# Side chains at the interface of a minibinder and a GNAT family N-acetyltransferase

The target was a GNAT family N-acetyltransferase.

Target sequence: MNEHWQTSDWDLMDGETLLGRLTGYDVDQPRFLLRFAPTPAWEPIRPLFDAFAALRGPDPEGTAMMRVLRPIRDLGLTLVPAGGGTPLTEYILTIDGDEARLRY

Starting minibinder sequence: MMKKAIEALHEFSRAVLEDPGENLFPFIIFVENYYKYEDVPEEFMPILEKIVNESSKKKILKLAEEIVEVYKRRYGQ

This is the structural model for those sequences.
């Protein structure tokens, strides 16, 4: 297991389409902190992630969470390691502007 | 109702144990939000704190089992 910081760079993919690149710059365990560099393909998707990033406050039944999460999950986005390797399909990713947080 | 959050925690915990592939993601997000914004009963607090800091799927599932067991002991279900 990685006990030292190493660069964790990912391509956020919608199938074969690159939505943007994630460049790791720090760790706040269990989360990786990344910069997000979008492509034009990101713009139709951005509102879904903005809504997820804007979630705040009590949600005792999880209803607000599921409402914003479901459209994102339905996209089936994958994280592909920039150096190659097995894509991630199970993860928690928030993107707010050029800031991203990843947990897997 | 004030009990809705703890009942929902129980429901998300049972769901992830039944089908981890579909429910792990929603379970973790729900737990993180509950831990951050709700009044967590004392006996559940250490369990939720562990989940929000844990990266191992296997260990998170064991913590979900703990939630179900504590819930059953506290509420008889």
């Amino acid at each position: 297991m990685n006990e030292h910081w190493q660069t964790s760079d990912w391509d956020l993919m919608d199938g074969e389409t690159l939505l943007g690149r994630l460049t790791g710059y720090d760790v706040d365990q269990p989360r990786f902190l990344l910069r997000f560099a979008p492509t034009p393909a990101w713009e139709p998707i951005r509102p879904l992630f903005d809504a997820f990033a804007a979630l705040r406050g009590p949600d005792p039944e999880g209803t607000a969470m599921m409402r914003v999460l479901r459209p994102i999950r339905d996209l089936g986005l994958t994280l592909v390691p920039a150096g190659g390797g097995t894509p991630l399909t199970e993860y928690i990713l928030t993107i707010d502007g050029d800031e991203a947080r990843l947990r897997y | 109702m004030m009990k809705k959050a703890i009942e929902a925690l129980h429901e998300f915990s049972r769901a992830v144990l039944e089908d981890p592939g579909e429910n792990l993601f929603p379970f973790i997000i729900f737990v993180e939000n509950y831990y951050k914004y709700e009044d967590v009963p004392e006996e559940f607090m250490p369990i939720l704190e562990k989940i929000v800091n844990e990266s191992s799927k296997k260990k998170i599932l064991k913590l979900a089992e703990e939630i179900v067991e504590v819930y059953k002991r506290r509420y008889g279900q």

All structures and outcomes described here were predicted by a structural model, and however plausible they may be, none was checked by experiment.

## Binder helix 2 and its neighbours

The first round took the starting design as its parent and combined Ile28Glu with Ile29Gly in helix 2. Ile28 had rested against the target's Ile92 and Arg103, and Ile29 against its Phe52, Met65, Leu69 and Ile92. Predicted affinity fell sharply, and the model could not place the variant reliably. A charge beside a hydrophobic patch and a helix-weakening glycine could each have been costly, but their effects could not be separated.

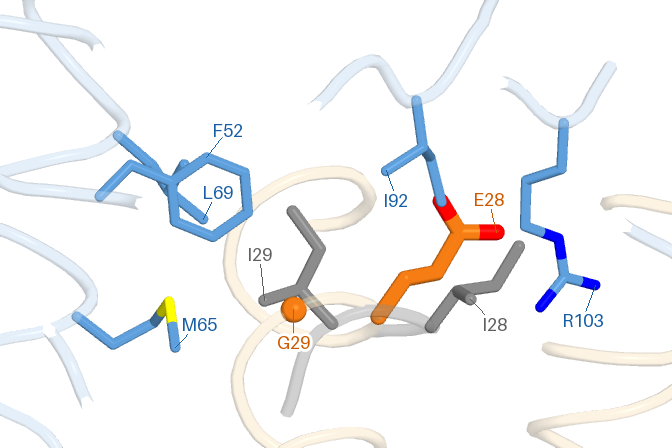
Ile28Glu and Ile29Gly with target Phe52, Met65, Leu69, Ile92 and Arg103, showing old side chains in gray, new ones in orange and target residues in blue. These views use one predicted model apiece and draw its polar contacts as dashes; the text goes by what most predictions agree on, which may be fewer bonds.

Round 2 made the substitution Glu22Ile in helix 2, where the glutamate's backbone had formed a hydrogen bond to target Arg73. The variant underperformed badly in silico, and its position on the target was uncertain. Isoleucine has the same backbone groups, so that contact alone does not explain the loss.

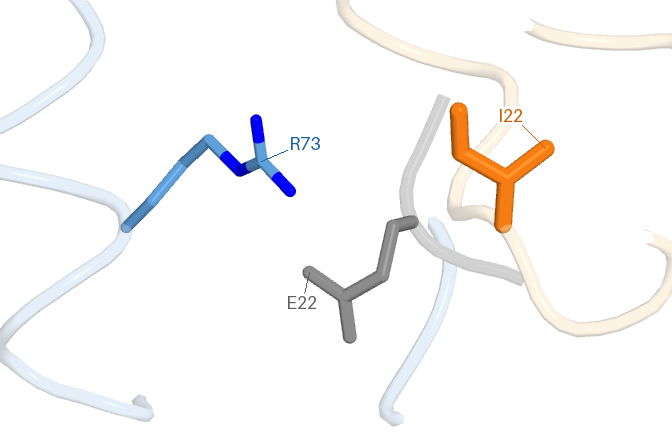
Glu22Ile beside target Arg73, with the variant superimposed on the parent's pose.

Round 3 paired Ala8Glu in helix 1 with Ile28Glu. Ala8 had touched target Glu61, while Ile28 had met target Ile92 and Arg103. The pair was predicted to destabilize the complex severely, and no dependable bound structure emerged. Repulsion between the new Glu8 and target Glu61 was plausible, although Ile28Glu might have accounted for the loss without it.

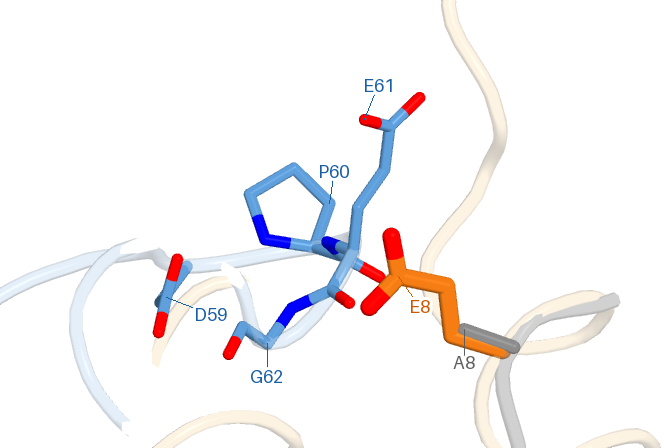
Ala8Glu near target Asp59, Pro60, Glu61 and Gly62, with the variant superimposed on the parent's pose.

Phe30Asn and Asn33Ser, both in helix 2, came together in round 4. Phe30 had lain against target Gly62 and Met65, and Asn33 had only grazed target Gly57, Pro58 and Asp59. Computed binding went down, leaving the new contacts uncertain. Loss of the aromatic surface may have mattered, but the shorter side chain at position 33 could also have contributed.

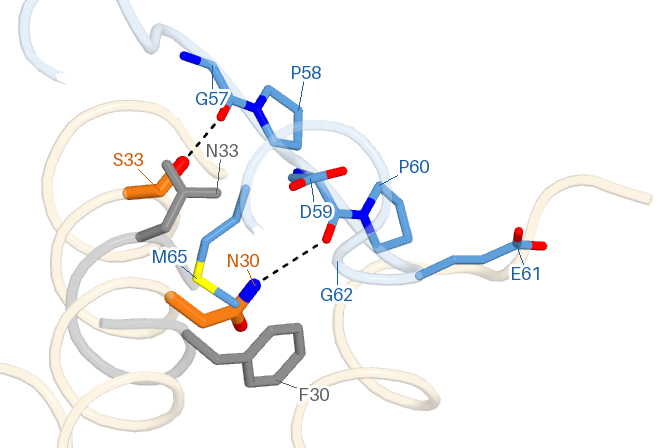
Phe30Asn and Asn33Ser with target Gly57 through Gly62 and Met65.

Round 5 introduced Ile51Asp in helix 3, at a residue whose backbone had hydrogen-bonded to target Arg103. The substitution was predicted to impair binding greatly, and the model found no convincing arrangement of the partners. Aspartate favors helices less than isoleucine does and may have disturbed the local fold, though the contacts could not confirm this. The starting design remained the parent.

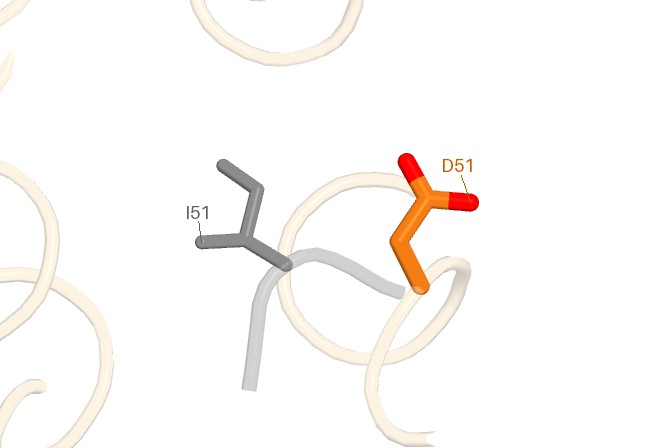
Ile51Asp superimposed on the parent's pose, with no target residue near enough to be drawn.

## Along the target's Arg56–Gly62 loop

In round 6, Ala5Leu enlarged a helix 1 residue that had sat against target Pro60. Predicted affinity fell. The leucine made only glancing contact with that proline, and binder Glu38 lost its hydrogen bond to the backbone of target Asp59. The extra bulk probably shifted the binder against the loop instead of filling a gap.

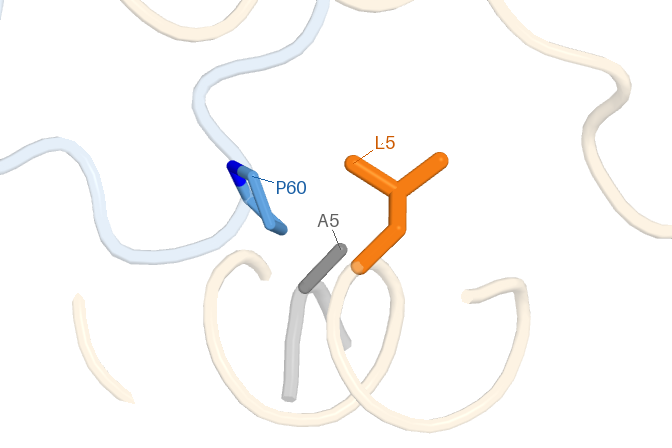
Ala5Leu beside target Pro60.

Round 7 tested Tyr37His in helix 2, where the tyrosine had covered target Arg56, Gly57 and Pro58. Computed binding was essentially unchanged, and the parent was kept. Histidine still met Gly57 and Pro58 but no longer reached Arg56, suggesting that a smaller ring could supply the useful part of this contact.

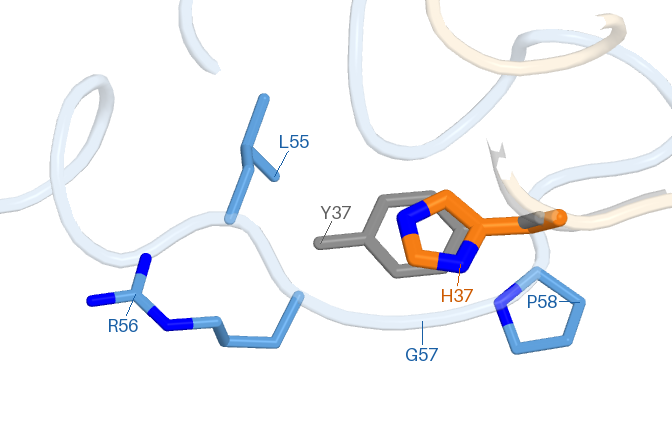
Tyr37His with target Leu55, Arg56, Gly57 and Pro58.

## The target's arginines and hydrophobic patch

Glu32Gln, in round 8, altered the helix 2 residue that had formed salt bridges with target Arg31 and Arg103. The variant underperformed the parent in silico. Glutamine still reached those arginines, but through hydrogen bonds alone. Because glutamate and glutamine are nearly the same size and shape, the comparison pointed to the negative charge as the valuable feature.

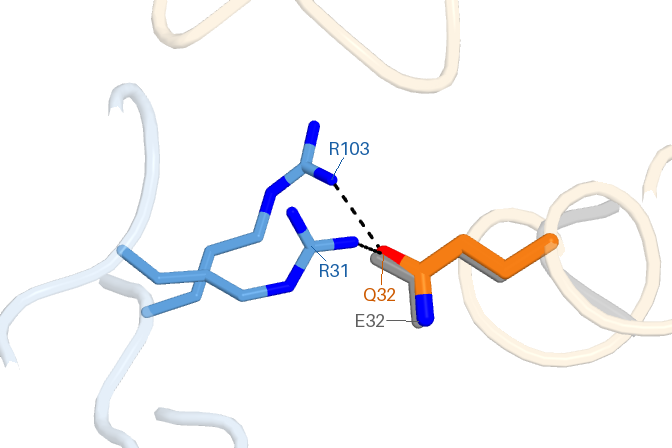
Glu32Gln with target Arg31 and Arg103.

Round 9 made Val52Lys in helix 3, where the valine's backbone had hydrogen-bonded to target Arg103. The substitution was predicted to destabilize the complex. Lys52 kept that bond and added a backbone bond to target Arg31. Elsewhere, binder Ala8 replaced Ala5 against target Pro60, and binder Phe30 lost target Gly62. Target Arg56 lost contact with binder Tyr37 and lay near the similarly charged binder Lys36. These distant changes may have outweighed the local gain.

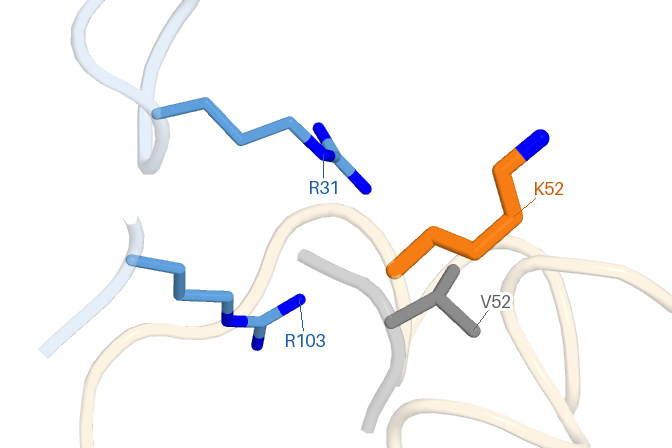
Val52Lys with target Arg31 and Arg103.

In round 10, Ile29Gln placed a polar side chain where helix 2 had contacted target Phe52, Met65, Leu69 and Ile92. Predicted affinity held about level, and the substitution was not carried forward. Glutamine retained all those partners except Leu69, while binder Phe30 picked up target Pro60. Its methylene groups probably replaced much of the isoleucine's surface, so the site did not appear to need a strictly hydrophobic residue.

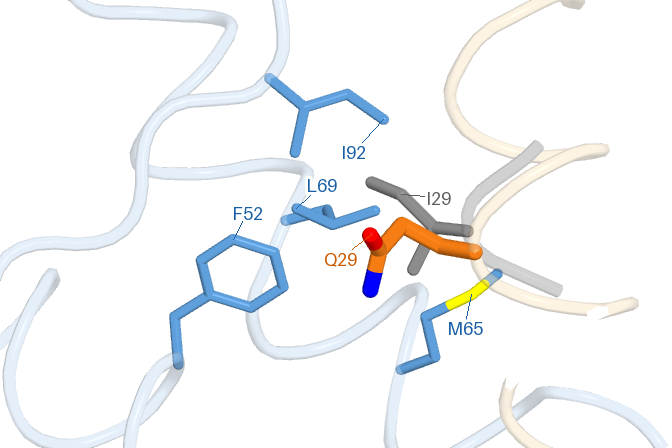
Ile29Gln among target Phe52, Met65, Leu69 and Ile92.

## The binder's loop after helix 2 and the surrounding helices

Round 11 combined Ile28Glu with the loop substitution Glu38Tyr. Ile28 had contacted target Ile92 and Arg103, while Glu38 had leaned on target Pro58 and Pro60 and hydrogen-bonded to the backbone of Asp59 between them. Computed binding went down steeply, with no trustworthy placement of the binder. Every variant carrying Ile28Glu had now fared very poorly, which made it the common suspect, although it was never tested alone.

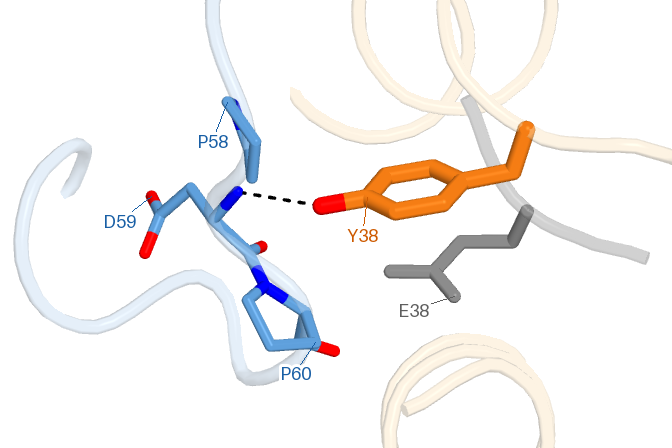
Glu38Tyr with target Pro58, Asp59 and Pro60.

Round 12 moved to helix 4 with Ile60Met, at a residue that had just brushed target Arg103. The variant performed on a par with the parent in silico and was set aside. Methionine made the same marginal contact, consistent with a position that contributed little directly to the interface.

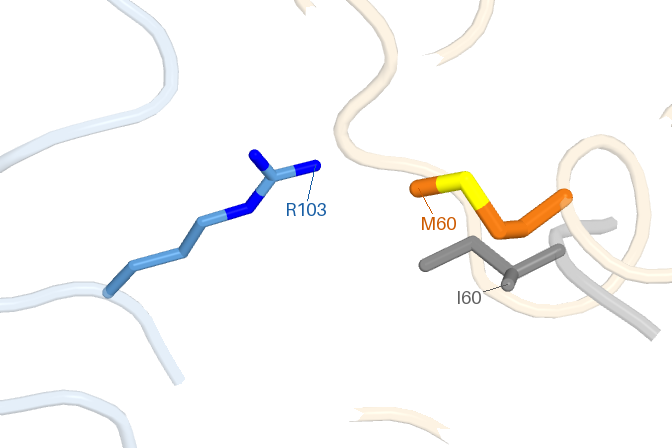
Ile60Met near target Arg103.

Asp39Leu, in round 13, changed a loop residue that had made no consistent contact with the target. Predicted affinity rose, and the variant became the parent. Leu39 settled against target Pro58 and Pro60, while binder Asn33 gained contact with target Pro58 and Asp59 and a hydrogen bond to the latter's backbone. Binder Ala5, Ala8 and Tyr37 lost target Pro60, Glu61 and Arg56, respectively. Proline rings offer nonpolar surface that likely suited leucine, and removing a negative charge near target Asp59 may also have helped.

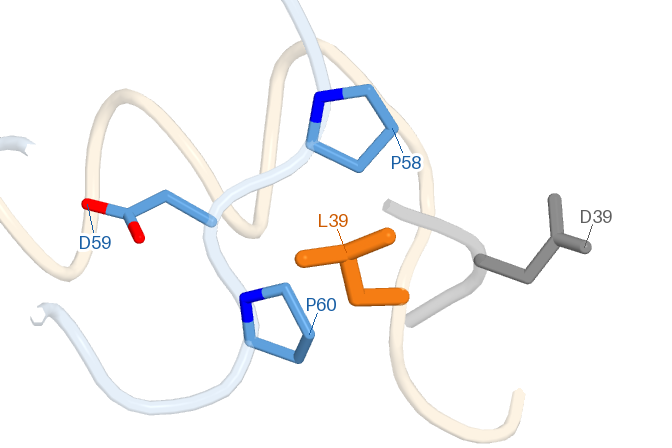
Asp39Leu with target Pro58, Asp59 and Pro60.

Round 14 added Glu7Lys in helix 1 and Phe25Val in helix 2. Glu7 had no lasting target contact, whereas Phe25 in this parent had touched target Glu90, Tyr91, Ile92 and Tyr104. The pair was predicted to improve binding, and both substitutions were carried forward. Lys7 likewise found no regular partner, Val25 kept only Ile92, and binder Pro26 gained target Met66. The smaller valine may have let the helix sit better, or the lysine may have complemented the target's net negative charge, but neither could be credited separately.

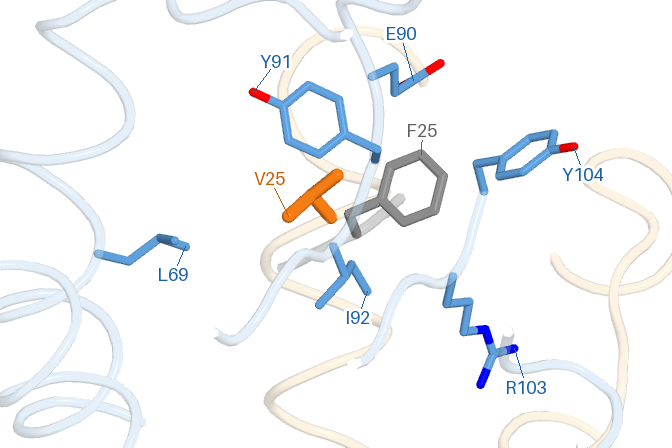
Phe25Val with target Leu69, Glu90, Tyr91, Ile92, Arg103 and Tyr104.

In round 15, Tyr34Ala shortened a helix 2 side chain that had rested on target Pro60. This variant outperformed the parent in silico and replaced it. Ala34 made no persistent target contact, and binder Pro26 lost target Leu69. However, binder Met1 and Ala5 now reached target Pro60, and binder Lys4 met target Glu61. Removing the large ring seems to have made room for the binder's N-terminal end to approach the loop.

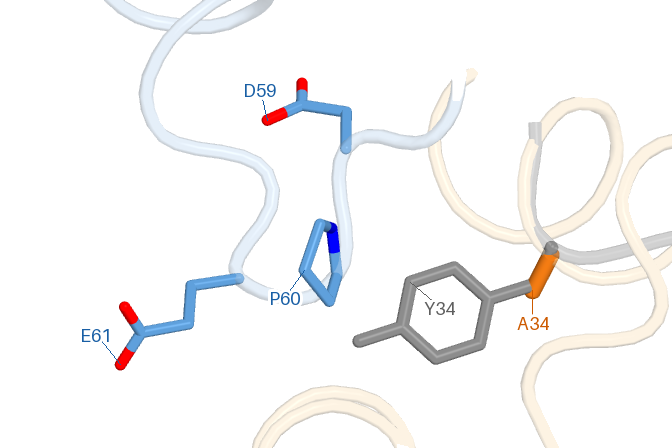
Tyr34Ala with target Asp59, Pro60 and Glu61.

## The flanks of the interface and the face of helix 2

Round 16 reversed a loop charge with Glu54Arg, where the glutamate's backbone had hydrogen-bonded to target Arg103. Computed binding hardly moved, so the parent stayed. Arg54 lay against target Pro30 instead of making that bond. Either the new contact compensated for the old one, or neither mattered much.

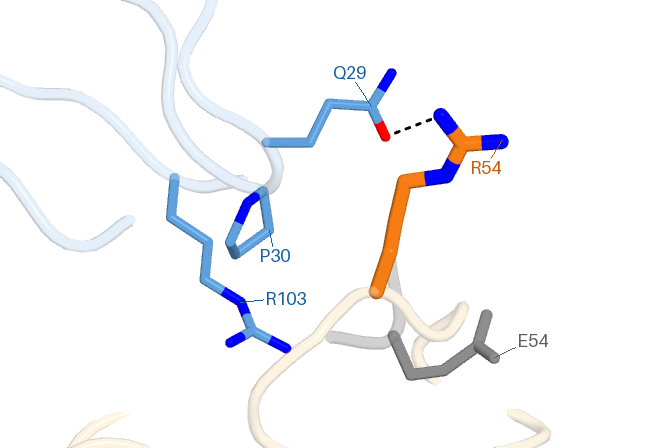
Glu54Arg with target Gln29, Pro30 and Arg103.

Ala8Pro followed in round 17, at a helix 1 position that touched target Glu61 in this parent. Predicted affinity stayed much the same, and the substitution was not retained. Pro8 contacted target Pro60 as well as Glu61, while binder Met1 and Lys4 lost their respective contacts with those residues. Proline often disrupts helices, but here the added contact may have offset changes toward the N-terminus.

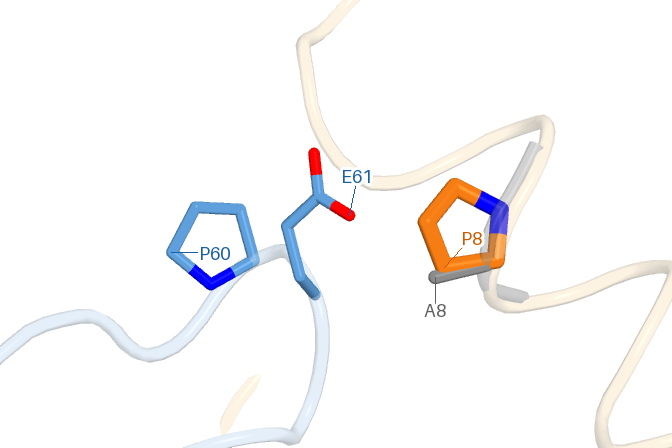
Ala8Pro with target Pro60 and Glu61.

Round 18 combined Pro26Val in helix 2 with Leu39Tyr in the following loop. Pro26 had met target Met65, Met66 and Arg73, and Leu39 had covered target Pro58 and Pro60. Together the substitutions were predicted to impair binding. Tyr39 kept the prolines and added contact and a hydrogen bond with target Asp59, the bond going to its backbone. Val26 lost Arg73, binder Ile29 lost target Leu69, and binder Val25 gained target Tyr91. A poorer fit along helix 2 may have outweighed the additions, though either substitution could have been responsible.

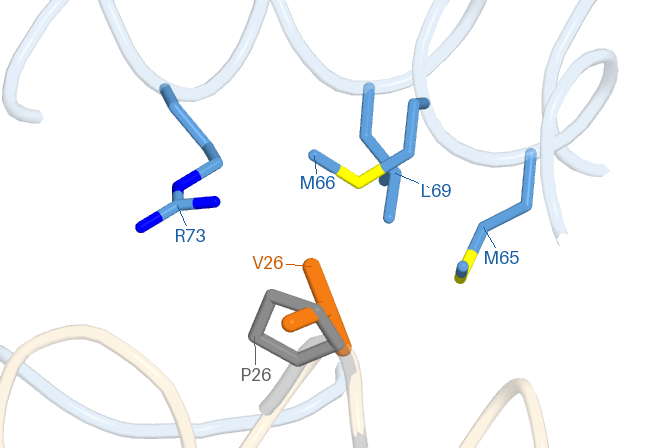
Pro26Val with target Met65, Met66, Leu69 and Arg73.

Round 19 paired Asn33Arg in helix 2 with Val52Lys in helix 3. Asn33 had hydrogen-bonded to the backbone of target Gly57 and Asp59 and nestled against Pro58 and Asp59, while Val52 had bonded through its backbone to target Arg103. Computed binding went down. Arg33 kept the Gly57 bond and reached target Leu55 but lost Pro58 and Asp59, and Lys52 kept its Arg103 bond. Among other rearrangements, binder Leu39 lost target Pro60. Arginine may have been too long for this loop, but Val52Lys had already lowered predicted affinity alone in an earlier parent, so the cause remained open.

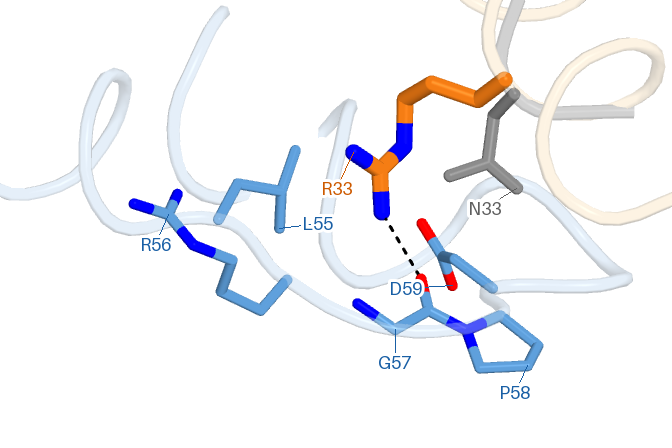
Asn33Arg with target Leu55, Arg56, Gly57, Pro58 and Asp59.

## The interface as a whole

The best design overall came from round 15 and carried Glu7Lys, Phe25Val, Tyr34Ala and Asp39Leu. It outperformed the starting design by a wide margin in silico, and its interface was modelled with confidence.

Final minibinder sequence: MMKKAIKALHEFSRAVLEDPGENLVPFIIFVENAYKYELVPEEFMPILEKIVNESSKKKILKLAEEIVEVYKRRYGQ

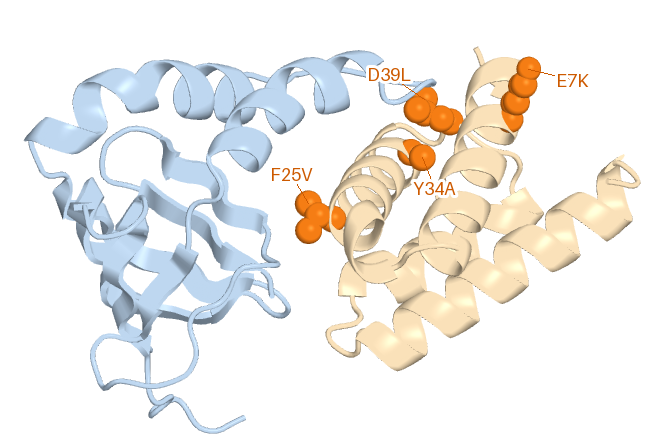
The whole final complex, with the target in pale blue, the binder in pale orange and the side chains that differ from the start as orange spheres.

The predictions favor a binder whose helix 2 lays mostly nonpolar side chains across the target's Phe52, Met65, Met66, Leu69 and Ile92. Binder Val25, Pro26, Ile28 and Ile29 fill that role, supported by Phe12 from helix 1, and position 29 also tolerates glutamine. Beside this patch, the model prefers a negative charge at binder position 32 to pair with target Arg31 and Arg103. Backbone hydrogen bonds link binder residues 51, 52 and 54 to target Arg103, and residue 22 to target Arg73. Glu22, Ile51 and Val52 are best left in place, even though those bonds do not use their side chains.

Along the target's Gly57–Gly62 stretch, the predictions favor close fit over bulk. On the binder, that means leucine at 39 against the prolines, a compact hydrogen-bonding asparagine at 33, phenylalanine at 30, a tyrosine or histidine ring at 37, and small residues at 5 and 34. They argue against enlarging Ala5, neutralizing Glu32, or placing isoleucine at 22, aspartate at 51 or lysine at 52. Glutamate at 28 is probably best avoided too, although that evidence comes only from combined substitutions.